Mutating a nanobody against a phage BppU N-terminal domain-containing protein

The target was a BppU N-terminal domain-containing protein from an uncultured Caudovirales phage: MSLNFSHIKADTFDQVNFELKINDVAKNLTGAIIRMQLRTNADNVTPALSLTSVGSAGITITSPTAGLFRINTQIIDIPVYDYEYDIEIKFADNTVKTYVQGIFSITQEITR

The starting nanobody, numbered sequentially rather than by an antibody scheme, was: EVQLVESGGGLVQAGGSLRLSCVASGITLSNNDLAWYRQPPGNERDWVATIADDGTSYADSVKGRFTVSRDNAKNTLYLQMNSLEPEDTATYYCWDYDNAIWGQGTLVTVSS

Structure prediction before any mutation:
């Protein structure tokens, strides 16, 4: 799934909810780890932002058996750029899949 | 030889405490995503807790009673189990998400 974001630097990013289904059946997220990283390009070894479901640090698995998770409401204050990003899920059964990818654009705030 | 070896299981009365250890050999646990699972007698293996560099997560049934931690210098994963209940009786396994290996298990029996 391709999804692009646009966000003003240092503003509150409103939560985004996701539902994961395979053939109309909810994918069980119990024991899963969900990570989202933003990079200036895919080859950069250091992400500009890393979000994780571990400890609900930027991502929360809201109903694991229903396949529900979210990007949490949070302040995002990283440099202005059009970042590449993806959302990777590491499942309890040893499978790792990327379900969402795109561009995450950070634009300059005018009011300070 | 690559393996994970759990220890610290045993018989304990309800309300008691135990600390489980999982020692890795042939692999390094540092920077890996790790978990504890448990298999109650006659049941499926259930997720208990996850630890990664970015934090920890717990199943609702153990939250507030169990604490997962690791000592990278000793290549060891720990599970501190407090306020144990008969329902916690199970074989406890450690899991390394990144190397896709299980430990052999250690039996915990909680008597009333």
């Amino acid at each position: 799934m391709s999804l692009n974001f646009s966000h003003i630097k240092a503003d509150t990013f409103d939560q985004v909810n996701f539902e994961l289904k395979i053939n109309d059946v909810a994918k069980n997220l119990t024991g899963a780890i969900i990570r989202m990283q933003l990079r200036t390009n895919a080859d950069n070894v250091t992400p500009a932002l890393s979000l994780t479901s571990v400890g609900s640090a930027g991502i929360t698995i809201t109903s694991p058996t229903a396949g529900l998770f979210r990007i949490n409401t949070q302040i995002i204050d990283i440099p202005v750029y059009d970042y590449e990003y993806d959302i990777e899920i590491k499942f309890a059964d040893n499978t790792v899949k990327t379900y969402v990818q795109g561009i995450f654009s950070i634009t300059q705030e005018i009011t300070r | 030889e690559v393996q994970l070896v759990e220890s610290g299981g045993g018989l304990v009365q309800a309300g008691g405490s135990l600390r489980l250890s999982c020692v890795a050999s042939g692999i390094t646990l540092s920077n890996n995503d790790l978990a504890w699972y448990r298999q109650p007698p006659g049941n499926e293996r259930d997720w208990v807790a996850t630890i990664a560099d970015d934090g920890t997560s717990y199943a609702d049934s153990v939250k507030g009673r169990f604490t997962v931690s690791r000592d990278n210098a000793k290549n060891t994963l720990y599970l501190q189990m407090n306020s144990l209940e008969p329902e916690d009786t199970a074989t406890y396994y450690c899991w390394d998400y990144d190397n896709a290996i299980w430990g052999q298990g250690t039996l915990v029996t909680v008597s009333s």

All structures and binding effects here were computed, and none was measured.

1. The first variant carried W95Y in the binder's CDR3, where Trp95 had packed against the target's Asn94. Its complex with the target was predicted to hold together more tightly than the starting one. Tyr95 packed on target Ala92 and hydrogen-bonded to its backbone. In the binder's framework, Tyr37 also reached Ala92, while Trp47 let go of target Thr30. The smaller ring probably let this loop of the target sit closer, and the variant became the baseline.

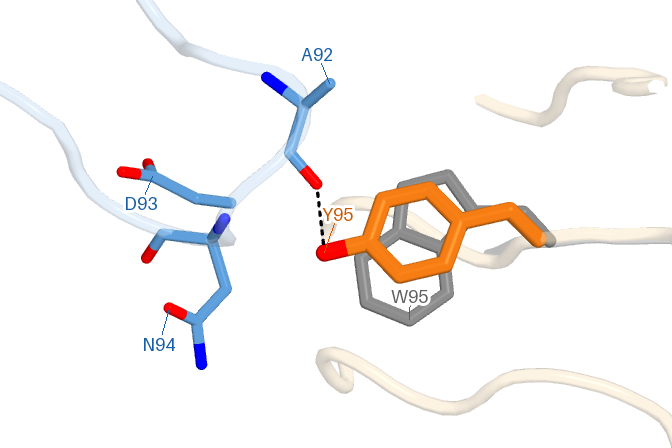
W95Y near target Ala92, Asp93 and Asn94, with the old side chain in gray, the new one in orange and target residues in blue. In every panel, a dashed line is a polar contact in that particular model; the text counts only contacts that most of the models share.

2. D54T changed a CDR2 aspartate that had formed a salt bridge with target Arg35, hydrogen-bonded to Thr52 and packed on Thr52 and Val54. Introduced into the binder, it lowered the predicted affinity. The threonine touched target Thr52 and Ala57 and bonded to the Val54 backbone, but the salt bridge was gone. Binder Asp33 lost its own bridge to Arg35, and backbone hydrogen bonds made by binder Thr56 and Tyr95 disappeared. A little new packing elsewhere apparently could not replace the charge pairing.

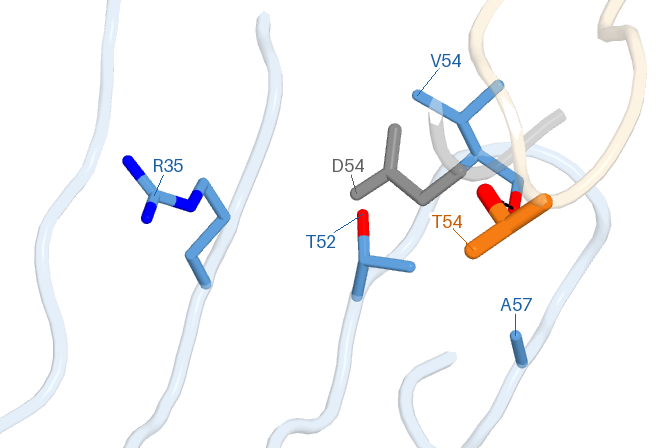
D54T with target Arg35, Thr52, Val54 and Ala57.

3. D33Y replaced the CDR1 aspartate that lay against target Ile33 and paired with both Arg35 and Lys90. Predicted affinity after this mutation stood far below the baseline's. No reliable binding pose emerged, so there were no new contacts to read. A bulky, neutral ring was presumably a poor substitute for a small acid between two positive side chains.

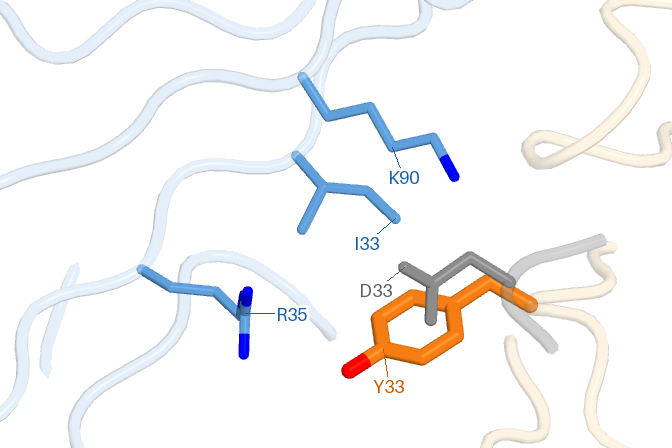
D33Y with target Ile33, Arg35 and Lys90.

4. S57T and D98N came together. The binder's Ser57, in CDR2, had hydrogen-bonded to the backbone of target Gly55, and its Asp98, in CDR3, had formed a salt bridge with target Lys90. The model estimated that the pair sharply diminished binding, and it could not place the binder with confidence. Asparagine removes the charge and threonine adds a branch beside the hydroxyl, so either could have been responsible.

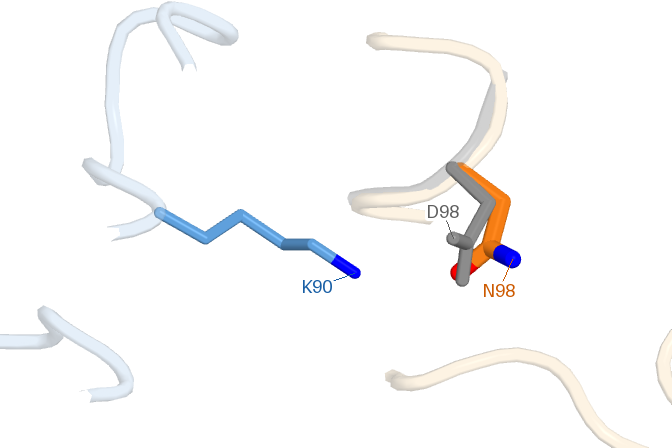
D98N beside target Lys90, with the variant laid onto the baseline's pose.

5. D54S returned to the binder aspartate that engaged target Arg35, Thr52 and Val54. The prediction was that it would make the binder less potent at binding than the baseline. Serine kept only a hydrogen bond to the target's Val54 backbone. Binder Trp47 and Thr50 gained some packing, but Asp33 again lost its bridge to Arg35. Two neutral replacements had now behaved alike, suggesting that an acid here helped hold the arginine for both partners.

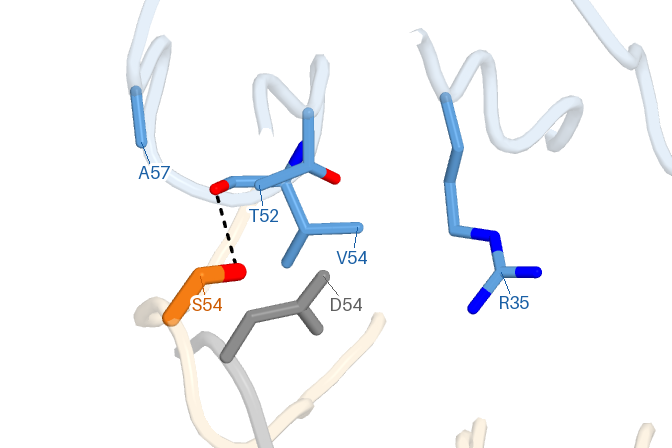
D54S with target Arg35, Thr52, Val54 and Ala57.

6. This variant combined S57Y with A100G. Binder Ser57 had bonded to the target's Gly55 backbone, and Ala100 in CDR3 had rested on target Asn94. The complex was predicted to be far weaker than the baseline's, with no trustworthy pose. Tyrosine may have been too large for a place where serine reached the backbone at short range, although the two mutations were not separated.

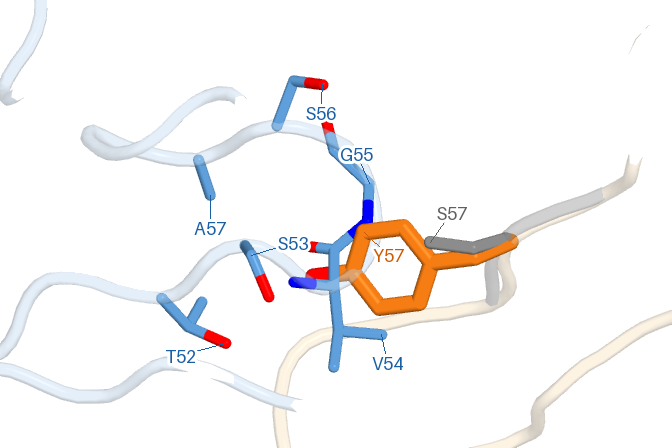
S57Y beside target residues Thr52 through Ala57, with the variant laid onto the baseline's pose.

7. S57D was paired with the reversion Y95W. These removed the serine bonded to target Gly55 and the tyrosine that packed on and bonded to target Ala92. Together they severely compromised the predicted affinity. Asp57 merely packed on target Val54, and Trp95 went back to target Asn94. Binder Asp54 also lost its hydrogen bond to Thr52, and binder Tyr97 its packing on Phe91, though Trp47 regained Thr30. Giving up backbone bonds in two separate patches probably explained the drop.

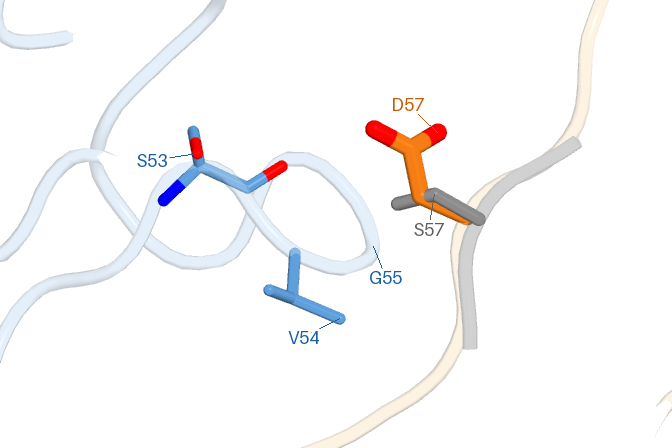
S57D with target Ser53, Val54 and Gly55.

8. D33K reversed the charge of the binder residue that touched target Ile33 and bridged Arg35 and Lys90. Computed affinity fell far below the baseline's, and no dependable pose was found. A lysine would face two like charges there, so repulsion on top of the lost salt bridges was the likely cause.

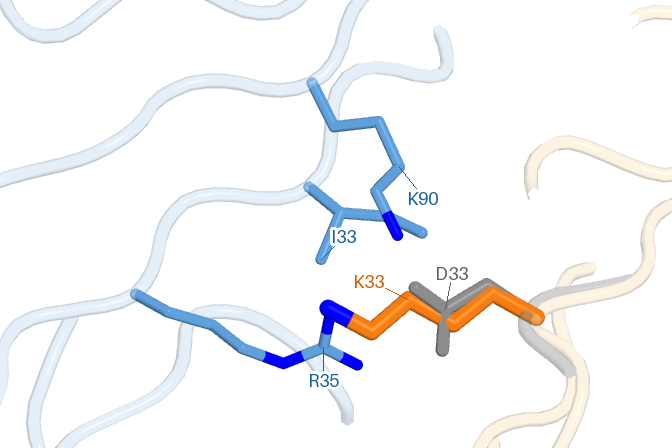
D33K with target Ile33, Arg35 and Lys90, the variant laid onto the baseline's pose.

9. D53P and A100G were made together. The binder's Asp53, in CDR2, had no lasting contact with the target, while its Ala100 packed on target Asn94. The model estimated that the pair boosted binding. Pro53 made no lasting contact either, and Gly100 only grazed Asn94, so these contacts did not explain the gain. Proline may have stiffened CDR2, or glycine may have given CDR3 room to settle, but neither was tried alone. Both entered the baseline, and glycine's acceptance here cast more suspicion on S57Y in variant 6.

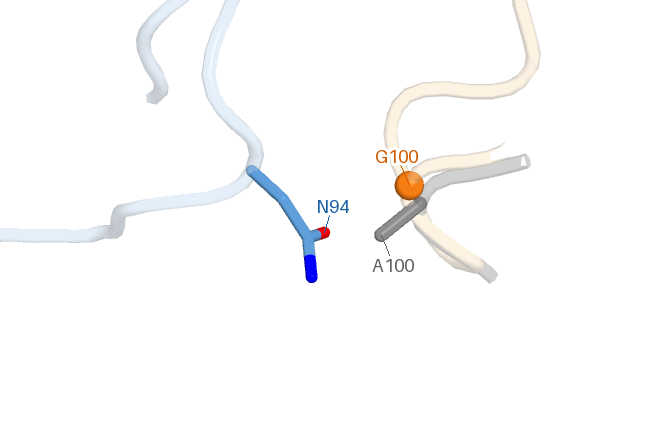
A100G beside target Asn94.

10. Next came S57M with Y95E. Binder Ser57 still bonded to target Gly55, and Tyr95 by now bonded to the backbones of both target Ala92 and Asn94 while packing on Ala92. The pair was predicted to leave the binder less potent than the baseline. Met57 lay against target Val54 without a hydrogen bond, and Glu95 hardly reached Ala92 or Asn94. Methionine lacks a hydroxyl and glutamate offers little nonpolar surface, so both may have contributed.

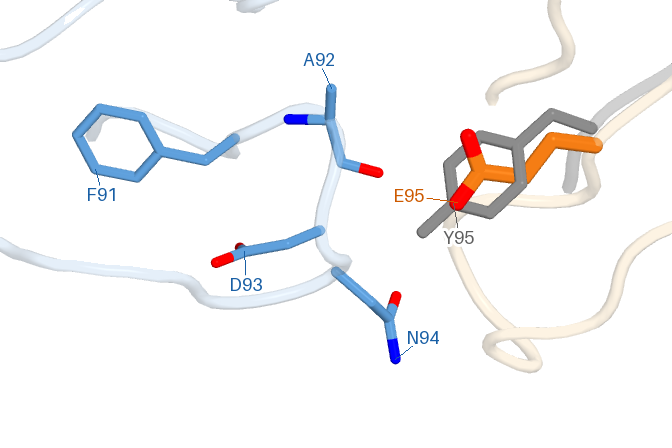
Y95E with target Phe91, Ala92, Asp93 and Asn94.

11. T50I and Y95L altered a CDR2 threonine that packed on target Ile33 and the tyrosine that held target Ala92 and Asn94. This complex was predicted to be about as tight as the baseline's. Ile50 kept Ile33 and added target Gly31, while Leu95 packed on Ala92 without the hydrogen bonds. Either packing mattered most at position 95, or the isoleucine made up for a loss. Neither mutation was carried forward.

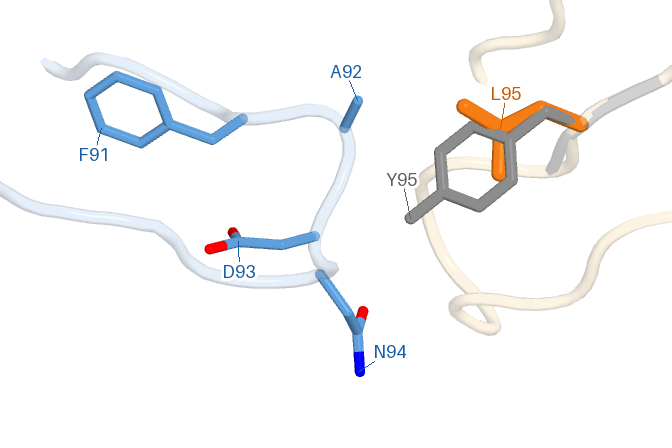
Y95L with target Phe91, Ala92, Asp93 and Asn94.

12. S57Y was tried again, now with Y97F. Besides the serine's bond to target Gly55, this involved CDR3's Tyr97, which had bonded to the backbone of target Gly31 and packed on Gly31, Ile33, Lys90, Phe91 and Ala92. The two mutations greatly reduced the predicted affinity and left the pose uncertain. Both removed a hydroxyl from its backbone partner, but S57Y had already appeared in a similar collapse, so the cost of Y97F remained unknown.

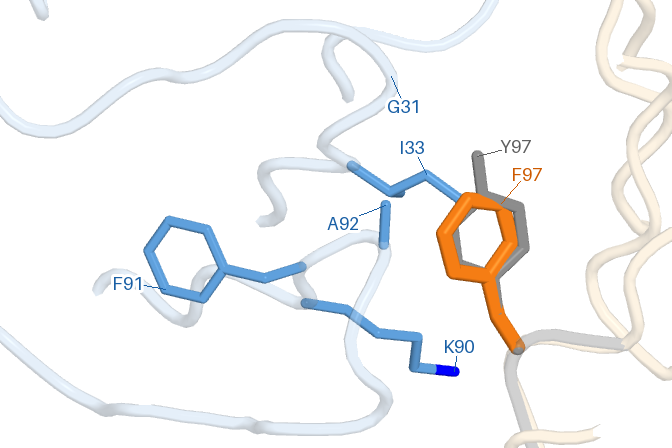
Y97F with target Gly31, Ile33, Lys90, Phe91 and Ala92, the variant laid onto the baseline's pose.

13. Y95W was then made alone, replacing the binder tyrosine that packed on target Ala92 and bonded to the Ala92 and Asn94 backbones. Predicted affinity stood below the baseline's. Trp95 managed a hydrogen bond to Ala92 but packed on Asn94 instead, and binder Tyr97 lost touch with Ala92. The bond alone was evidently not enough, which pointed to a close fit around Ala92 as tyrosine's advantage.

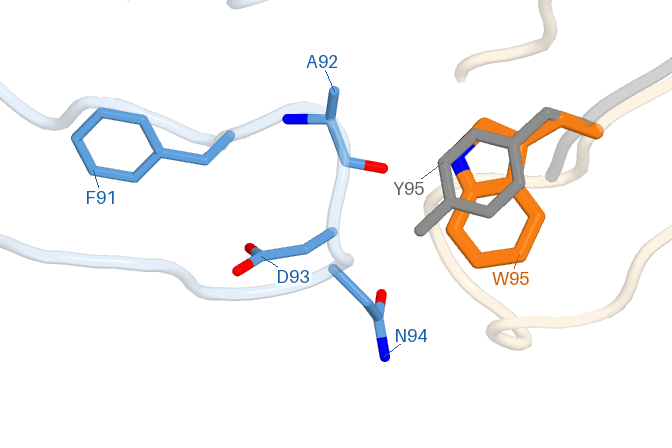
Y95W with target Phe91, Ala92, Asp93 and Asn94.

14. S57D was combined with N99F. Binder Ser57 had its bond to target Gly55, whereas Asn99 in CDR3 only brushed target Asn94. The model estimated a large loss of binding and settled on no convincing pose. The phenylalanine's share was unclear, but every variant that replaced Ser57 had lost ground, so that mutation was the likelier cause.

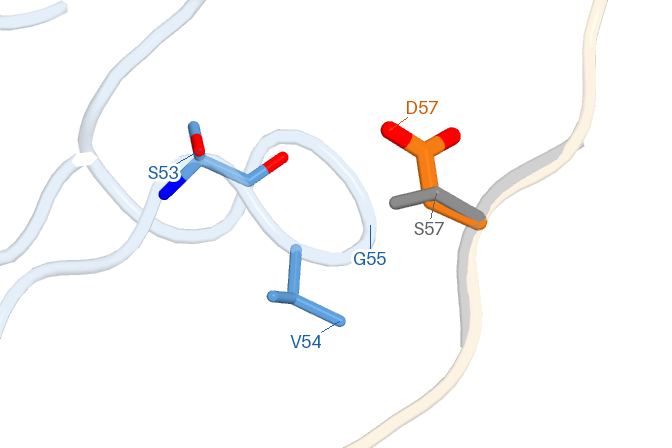
S57D with target Ser53, Val54 and Gly55, the variant laid onto the baseline's pose.

15. D54E and Y97Q changed the binder acid that engaged target Arg35, Thr52 and Val54, and the tyrosine that bonded to target Gly31 and packed widely around it. They were predicted to make the binder more potent than the baseline. Glu54 preserved all the aspartate's contacts, including the salt bridge. Gln97 packed only on target Lys90 but hydrogen-bonded to the backbones of both Gly31 and Phe91, while binder Tyr95 lost its bond to Asn94. An amide can donate and accept hydrogen bonds, which may have suited this exposed backbone, though glutamate's longer reach could also have helped. Both mutations joined the baseline.

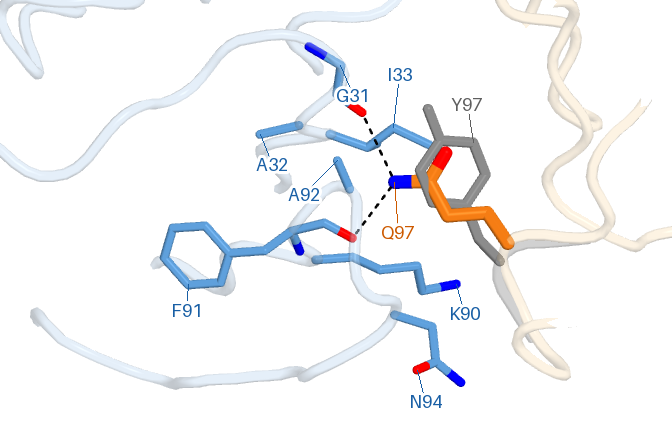
Y97Q with target Gly31, Ala32, Ile33, Lys90, Phe91, Ala92 and Asn94.

16. D33N came with G55P. Binder Asp33 had packed on target Ile33 and bridged Arg35 and Lys90, and binder Gly55 in CDR2 had scarcely touched target Val54. The complex was predicted to be much weaker than the baseline's. The binder adopted a different pose, with Asn33 bonding to target Ser56 and the Ser53 backbone, and Pro55 packing on target Arg70. Losing the charge probably released the original anchor, although proline may also have distorted CDR2.

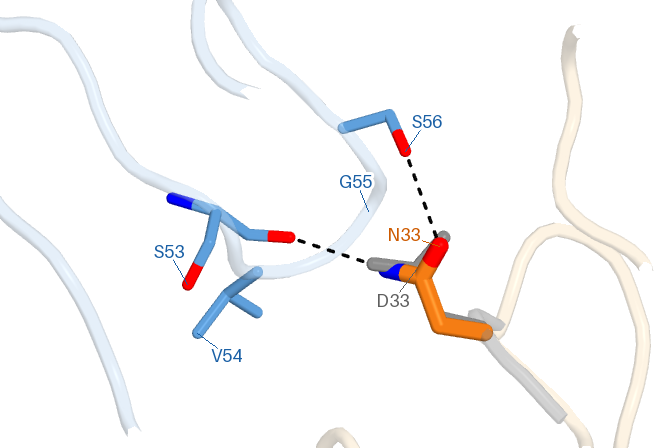
D33N with target Ser53, Val54, Gly55 and Ser56, the baseline binder laid onto the variant's pose.

The best design overall was variant 15, carrying D53P, D54E, W95Y, Y97Q and A100G. It was predicted to bind far better than the starting nanobody, with a confidently modelled interface. Its sequence was: EVQLVESGGGLVQAGGSLRLSCVASGITLSNNDLAWYRQPPGNERDWVATIAPEGTSYADSVKGRFTVSRDNAKNTLYLQMNSLEPEDTATYYCYDQDNGIWGQGTLVTVSS

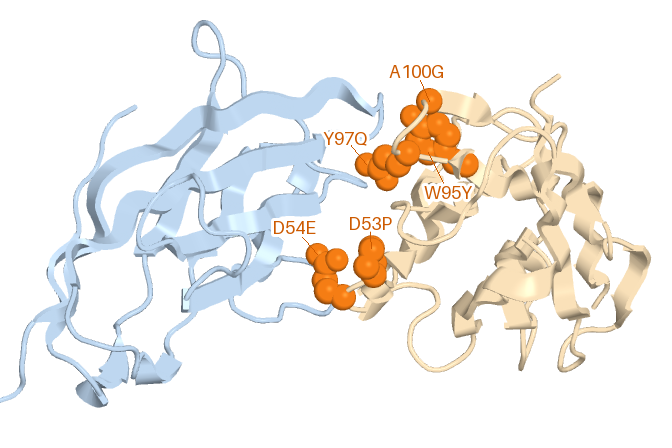
The final complex, with the target in pale blue, the binder in pale orange and side chains that differ from the start as orange spheres.

Above all, the predictions favored acids facing the target's Arg35 and Lys90. Binder Asp33 paired with both, Asp or Glu at position 54 with Arg35, and Asp98 with Lys90. Neutral replacements at 54 and every replacement at 33 fared worse, while the evidence for Asp98 came only from a double mutant.

Around those charges, the predictions favored side chains that fit the target's loops and bonded to their backbone. That meant a small serine at binder position 57 for Gly55, tyrosine at 95 against Ala92, and glutamine at 97 for Gly31 and Phe91, the last tested only alongside Glu54. Binder Trp47, Thr50 and Ala52 supplied packing, and Thr56 a backbone-to-backbone bond with target Gly55. The things to avoid were removing or reversing the acidic charges, returning to tryptophan at 95, and replacing Ser57, although that serine was never mutated alone.